The target is a MarR family winged helix-turn-helix transcriptional regulator from Eubacteriales.

Target sequence: MYNLTHTQFVILAVIEELTEQKICVTQKKISDFSMIDVMTISSTVRLLEKKELICRLPSKTDTRANSLSNTKVGKETLSKAVKTVDKIDAEFFFENKQKNTDFQKDLLRLIRKNKEI

Starting minibinder: QLYAALRRISARRFARRVMRFFRKLVEGEEEEEEEEEEELDKEAREFARSLKNALKEEGLDPKAYEGEVYKALIAVFGKYFPELDAAYQQALSQ

Predicted complex (target, then binder):
Amino acid sequence: MYNLTHTQFVILAVIEELTEQKICVTQKKISDFSMIDVMTISSTVRLLEKKELICRLPSKTDTRANSLSNTKVGKETLSKAVKTVDKIDAEFFFENKQKNTDFQKDLLRLIRKNKEI
Amino acid sequence: QLYAALRRISARRFARRVMRFFRKLVEGEEEEEEEEEEELDKEAREFARSLKNALKEEGLDPKAYEGEVYKALIAVFGKYFPELDAAYQQALSQ
């Protein structure tokens, strides 16, 4: 079982999300998305590399650049925490009947507004 | 903010999950119940069905609004809720 600080977990999650968006994952991109300062990102990335939870792979969009990537172990570690977060989200957004009704009203309002724009 | 990033990720993950079912529903695909379907997917499918029906009741063609639905899901799921941040903090402290 791997013990991660909250910052380490968030950075793994950001790397995975940016990878899903097919973005070349640099420390600047992680800082921009997370709003965590670049020095903290740099030190945390070094620790995650040492733990073999992330690695550097050639970018698919620029073969001369390297992209940060979650390793298999990094993804497995992240998956356990993501399942916990998904359960919290489901309880908050789907299972509370009053909040669910409020969310759907807000959604309908935004959907009509966005189309007119 | 540390939990702001997590909330942005969670909002996108949840929105993508709902949209998978929403797209199937508006394409007219038959819904199949699977015995091994995760509870989260059952809830997302029901949310998507309810939203599709609500759009129809408002006179809006759900298929024509897929892009707006996705944007709205991200915006609503990504709102700041202090009780949600507190739940994340408690759960990640294990």

Every structure described here, like every gain, loss or lack of change, was computed rather than measured.

## Step 1: A5→S, F47→L, V69→P

In the starting binder, the first parent, A5 touched target S34, F47 lay against target Q104 and L107, and V69 met target I111. The mutant ranked far lower. It could not be placed reliably on the target. Proline probably disrupted binder helix 3, although the other mutations may have contributed.

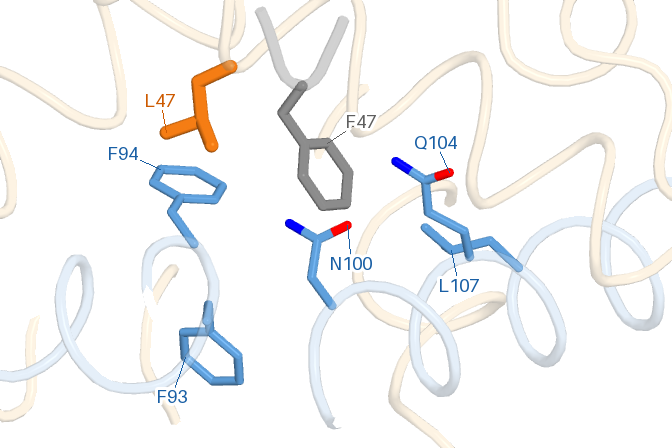
F47→L overlaid on the parent's pose near target Q104 and L107, with the old side chain gray, the new one orange and target residues blue. Each close-up shows one of several predicted models, with close polar atoms joined by dashes; the description keeps to bonds found in a majority of the models.

## Step 2: L51→N, Y88→L

Binder L51, in helix 2, grazed target Q104, L107 and L108. Y88, in helix 3, touched target V85 and I88 and hydrogen-bonded to D89. Computed binding went down sharply. L88 kept only target V85, while N51 met target L107. Both the lost bond and a polar amide against leucine were plausible costs.

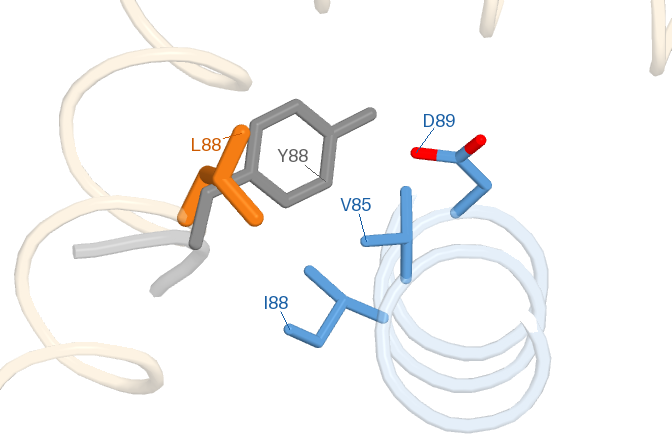
Y88→L beside target V85, I88 and D89.

## Step 3: I9→F, F14→W

On binder helix 1, I9 contacted target A13, V14, E17 and F33, and F14 contacted target F93. This pair ranked far below the parent. F9 now met target A13 and V82, and W14 shifted to target F94, suggesting that the added bulk disturbed the helix's fit.

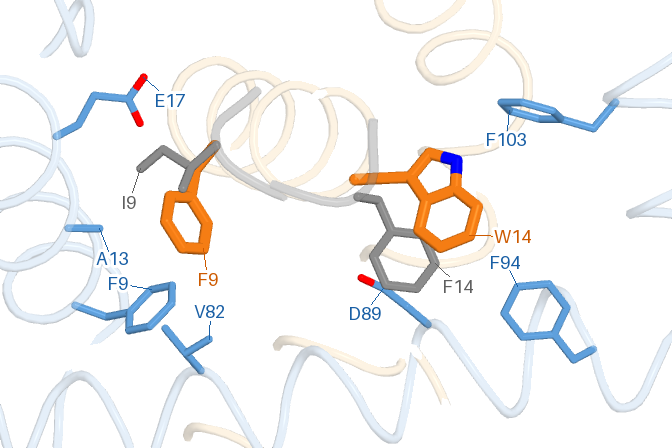
I9→F and F14→W with target A13, V82 and F94.

## Step 4: Y65→E, E68→M, F77→V

In binder helix 3, Y65 and E68 both touched target I111 and K115, and F77 touched target F93. Computed binding went down. E65 formed a salt bridge with target K115, M68 met target I111 and N114, and V77 met target F93 and F103. Binder F81 lost those same two rings, which may have outweighed the gains.

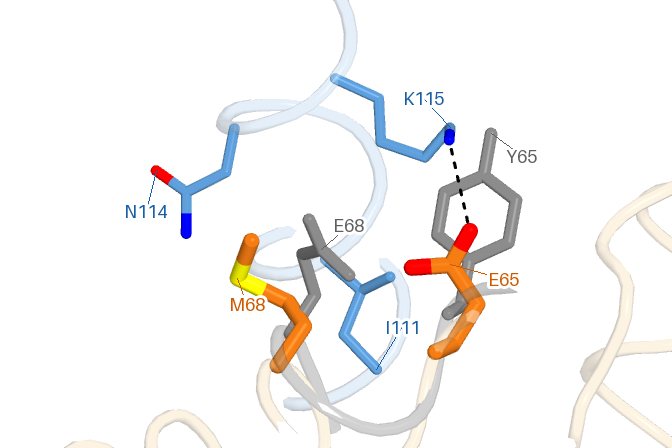
Y65→E and E68→M near target I111, N114 and K115.

## Step 5: I9→F, S10→F

Binder I9 lay against target A13, V14, E17 and F33, and its neighbor S10 hydrogen-bonded to target D89. The mutant ranked higher and became the parent. F9 covered target V10, A13 and V14, F10 covered target H6, F9, V10 and V85, and binder L2 moved to target I36 and T40. Burying this largely nonpolar patch probably repaid the lost bond. Since I9→F also appeared in step 3, its partner mutation evidently mattered.

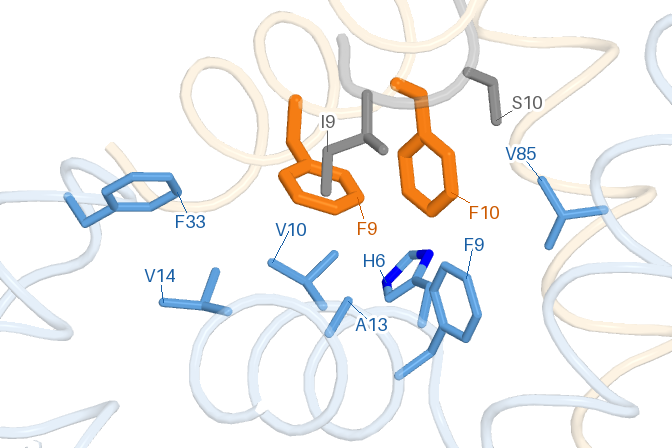
I9→F and S10→F among target H6, F9, V10, A13, V14 and V85.

## Step 6: D85→N, Q94→L

Binder D85 hydrogen-bonded to target H6, and the terminal Q94 made backbone hydrogen bonds with target Y2 and N3. The result ranked lower. N85 had no stable contact and L94 moved to target T5 and H6, so the loss of polar anchors was a likely cause.

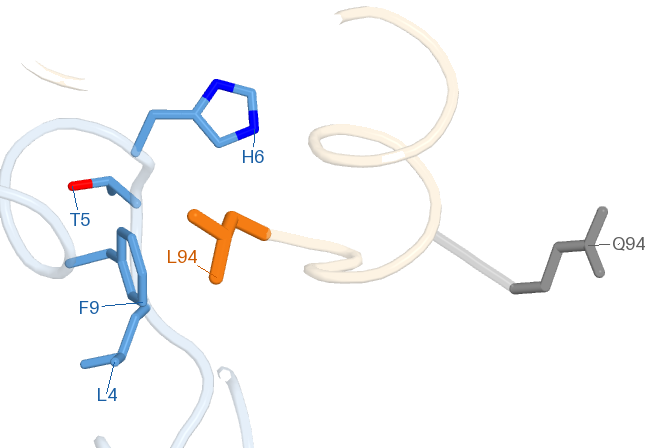
Q94→L near target T5 and H6, with the parent overlaid on the new pose.

## Step 7: R13→K, Y80→K

Binder R13 formed a salt bridge with target D86, while Y80, in helix 3, rested on target F92, F93 and F103. Computed binding went down. K13 kept its charge but traded the bridge for contact with target V82, and K80 found no steady partner. Either loss could explain the drop.

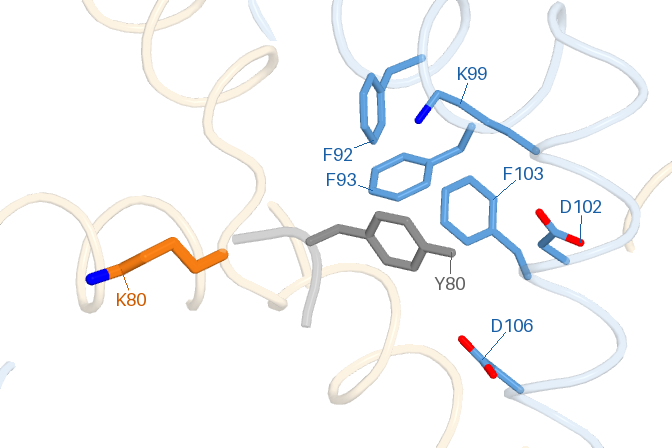
Y80→K beside target F92, F93 and F103.

## Step 8: E43→Y, L51→V

On binder helix 2, E43 touched target F94 and the like-charged E95, and L51 touched target L107. The ranking held about level, and the parent stayed. Both new side chains kept the same partners, suggesting that removing the charge repulsion offered little here.

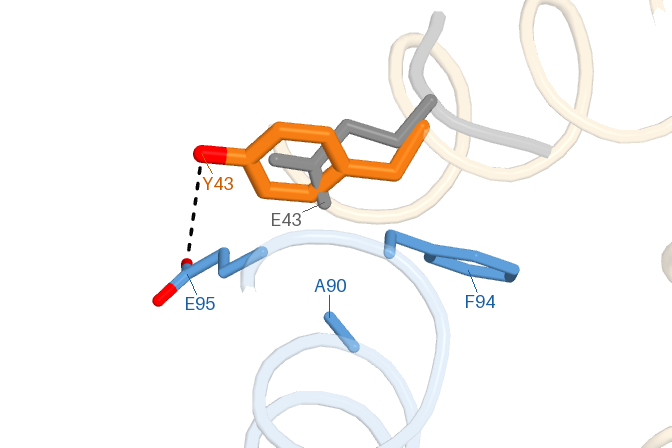
E43→Y next to target F94 and E95.

## Step 9: F77→W, L84→Y, Q89→L

Along binder helix 3, F77 touched target F93, L84 touched target F92 and F93, and Q89 hydrogen-bonded to the backbone of target L4 and H6. Computed binding went down steeply. W77 hardly reached the target, Y84 exchanged target F93 for I88, and L89 retained only target H6. Poorer packing on the target's aromatic rings may have contributed.

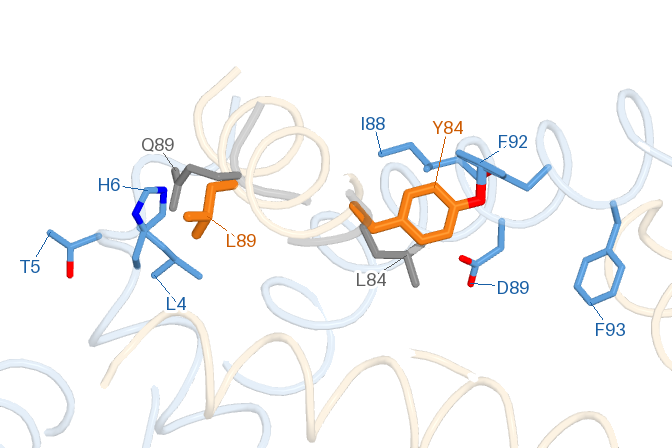
L84→Y and Q89→L with target L4, H6, I88, F92 and F93.

## Step 10: F77→L, D85→S

Binder F77 leaned on target F93, and D85 hydrogen-bonded to target H6. The mutant ranked much lower. L77 still reached target F93 and added F103, but S85 had no lasting contact. As in step 6, losing the acid at binder position 85 was a suspect, though it was never tested alone.

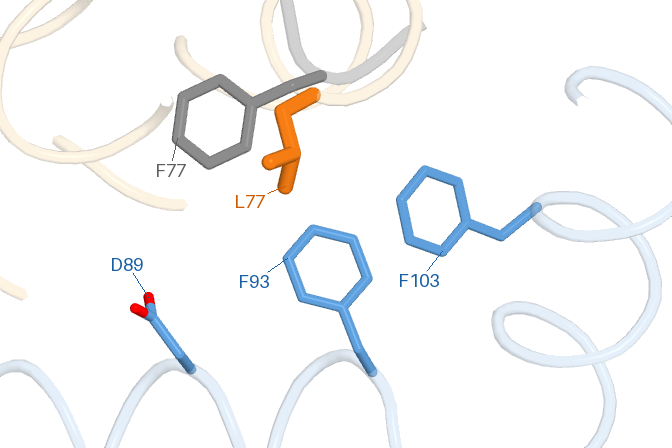
F77→L near target F93 and F103.

## Step 11: F14→L, A72→M

Binder F14 sat among target D89, F93, F94 and F103, and A72 faced target L110 and I111. Computed binding was essentially unchanged, so neither mutation was kept. L14 lost target F103 while M72 gained target L107, and the two effects may have balanced.

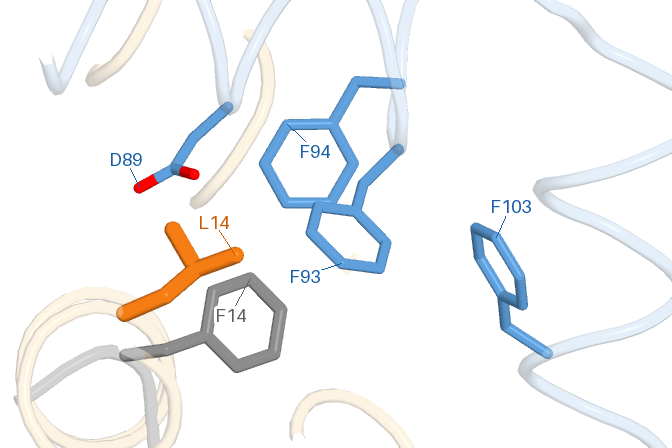
F14→L among target D89, F93, F94 and F103.

## Step 12: A44→E, L84→R, D85→E

Binder A44 touched target F94, L84 touched target F92 and F93, and D85 bonded to target H6. The mutant ranked alongside the parent, which was retained. All three positions kept their neighbors, though E85 lacked the hydrogen bond, and R84 added a salt bridge to target D89. Arginine's long hydrocarbon stem probably stood in for leucine.

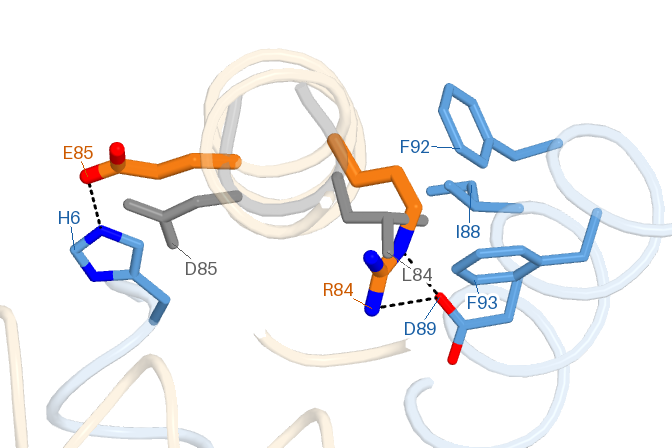
L84→R and D85→E with target H6, D89, F92 and F93.

## Step 13: A5→G, L84→M

Binder A5 met target I36, and L84 lay on target F92 and F93. Computed binding stayed about the same, and the parent was kept. G5 only brushed the target, whereas M84 held both rings and added target I88 and D89. A flexible chain seemed acceptable there.

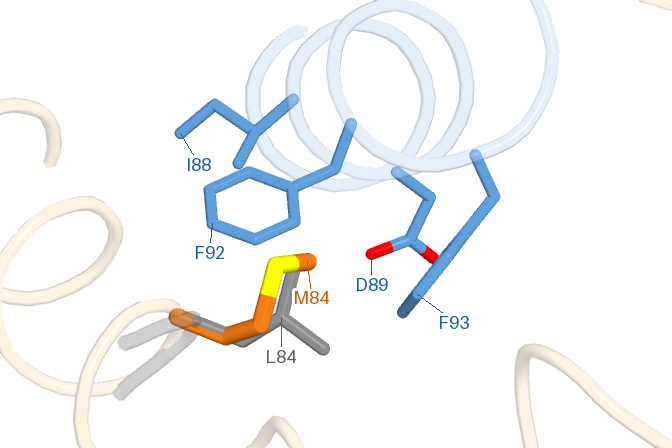
L84→M beside target I88, D89, F92 and F93.

## Step 14: A44→L, Y65→K, S93→N

Binder A44 contacted target F94, Y65 contacted target I111 and K115, and S93 shared a backbone hydrogen bond with target L4. Computed binding went up, and all three mutations were carried forward. L44 stayed on target F94, while K65 and N93 made only marginal contact. Leucine may have covered the ring better, but the contacts did not clearly explain the gain.

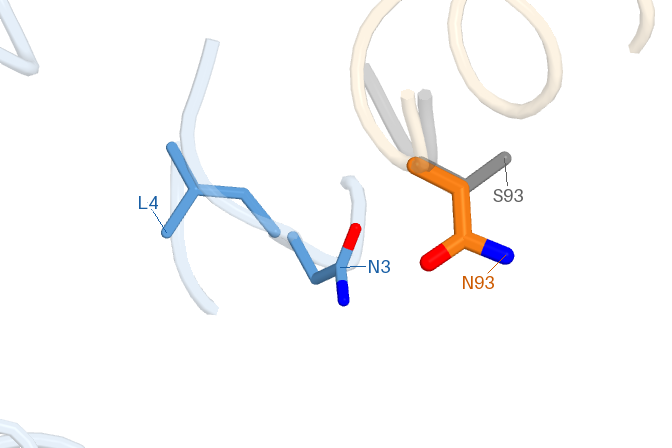
S93→N near target N3 and L4.

## Step 15: F9→L, L84→Y

Binder F9 covered target V10, A13 and V14, and L84 touched target F92 and F93. This design ranked far lower. L9 exchanged target V10 for F33, and Y84 added target I88 and a hydrogen bond to D89. Both designs carrying Y84 fared badly, hinting that its rigid ring fitted poorly, although shrinking binder F9 could also have hurt.

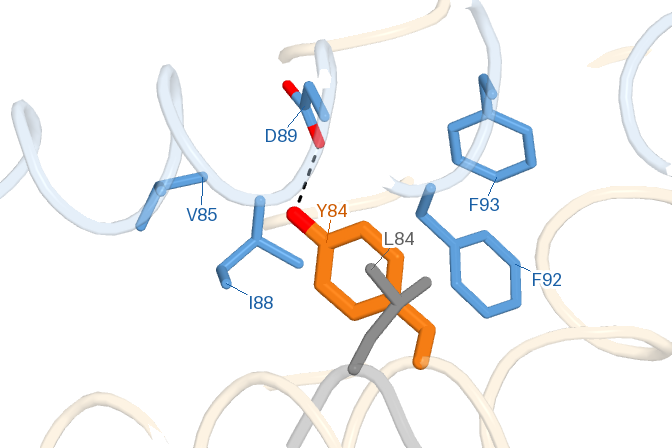
L84→Y among target I88, D89, F92 and F93.

## Step 16: E68→D, F77→W

Binder E68 skimmed target I111, N114 and I117, and F77 touched target F93. The ranking scarcely moved, leaving the parent in place. D68 remained peripheral, and W77 reached target F93 and F103. Tryptophan could apparently fit, so the drop in step 9 may have depended on the other mutations or the earlier parent.

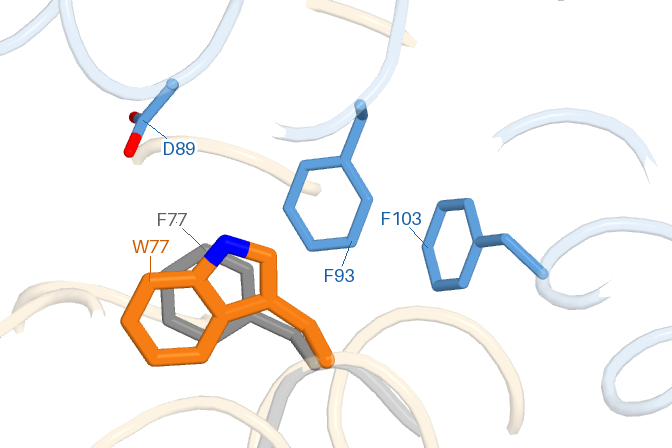
F77→W beside target F93 and F103.

## Step 17: Y80→F, Q94→V

Binder Y80 contacted target F92, F93, K99 and F103, while Q94 lightly touched the target's first three residues. Computed binding went down. F80 lost target K99 and F103, and V94 made backbone hydrogen bonds with target M1 and Y2. The tyrosine hydroxyl may have helped position the ring, though an effect of V94 could not be excluded.

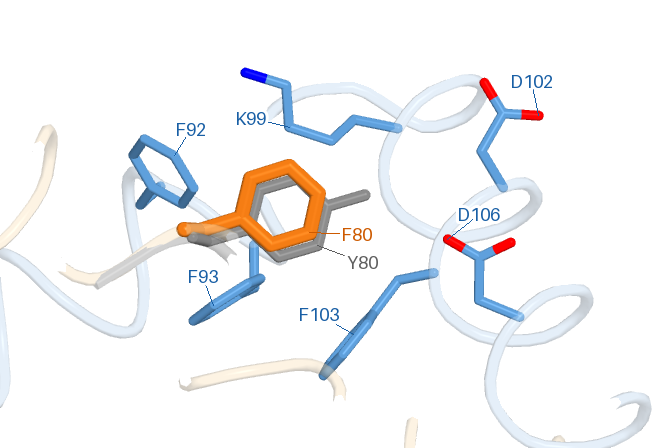
Y80→F with target F92, F93, K99 and F103.

## Step 18: F14→M, E68→R

Binder F14 nestled among target D89, F93, F94 and F103, whereas E68 only grazed target I111, N114 and I117. The mutant ranked far lower. No reliable pose emerged, so contacts could not explain why. Leucine had been tolerated at binder position 14, making loss of the ring alone an incomplete explanation.

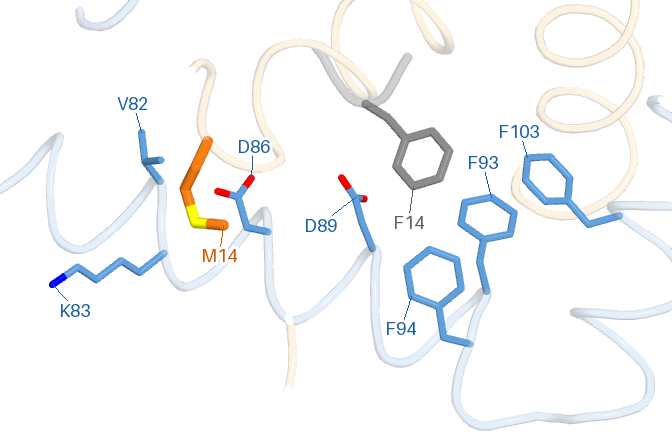
F14→M overlaid on the parent's pose near target D89, F93, F94 and F103.

## Step 19: E43→Q, L51→F

Binder E43 touched target F94, and L51 touched target L107. The pair ranked higher and was kept. Q43 added a hydrogen bond to target E95, and F51 spread across target Q104, L107, L108 and I111. A neutral amide beside an acid and fuller coverage of a nonpolar surface could both have helped.

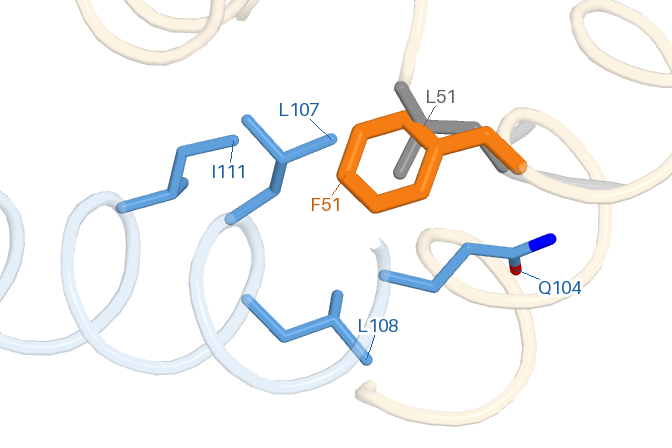
L51→F against target Q104, L107, L108 and I111.

## The final design

The best design came from step 19 and ranked far above the start. It carried I9→F, S10→F, E43→Q, A44→L, L51→F, Y65→K and S93→N.

Final sequence: QLYAALRRFFARRFARRVMRFFRKLVEGEEEEEEEEEEELDKQLREFARSFKNALKEEGLDPKAKEGEVYKALIAVFGKYFPELDAAYQQALNQ

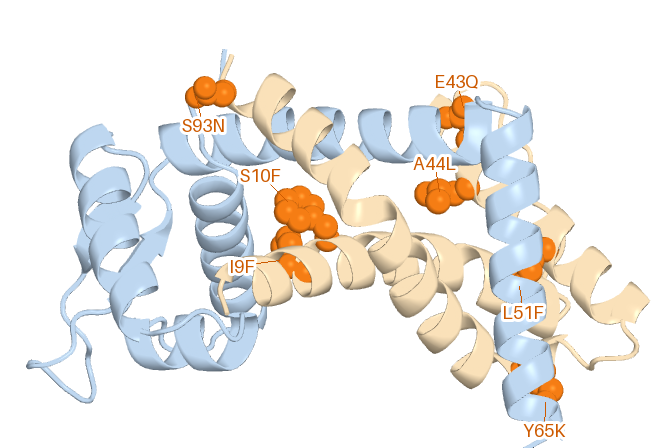
The final complex, with the target pale blue, the binder pale orange and side chains that differ from the start as orange spheres.

## What this target wants

The predictions favored large nonpolar side chains on three target patches. Binder F9 and F10 covered the surface around target V10, and binder F51 covered target L107, L108 and I111. Binder F14, L44, F47, F77, Y80 and L84 surrounded the aromatic cluster of target F92, F93, F94 and F103.

Around these patches, the favored designs had matched polar partners: binder R13 and R17 for target D86, an acid at binder 85 for target H6, binder Y88 for target D89, and binder Q43 for target E95.

Predicted binding was lower in binders with proline in helix 3, asparagine at 51, tyrosine at 84, tryptophan or methionine at 14, a smaller aliphatic residue at 77, or either replacement of Y80. Because mutations always came in groups, these preferences remain inferences. Overall, the predictions favored filling out the nonpolar patches while preserving the salt bridges and key hydrogen bonds around them.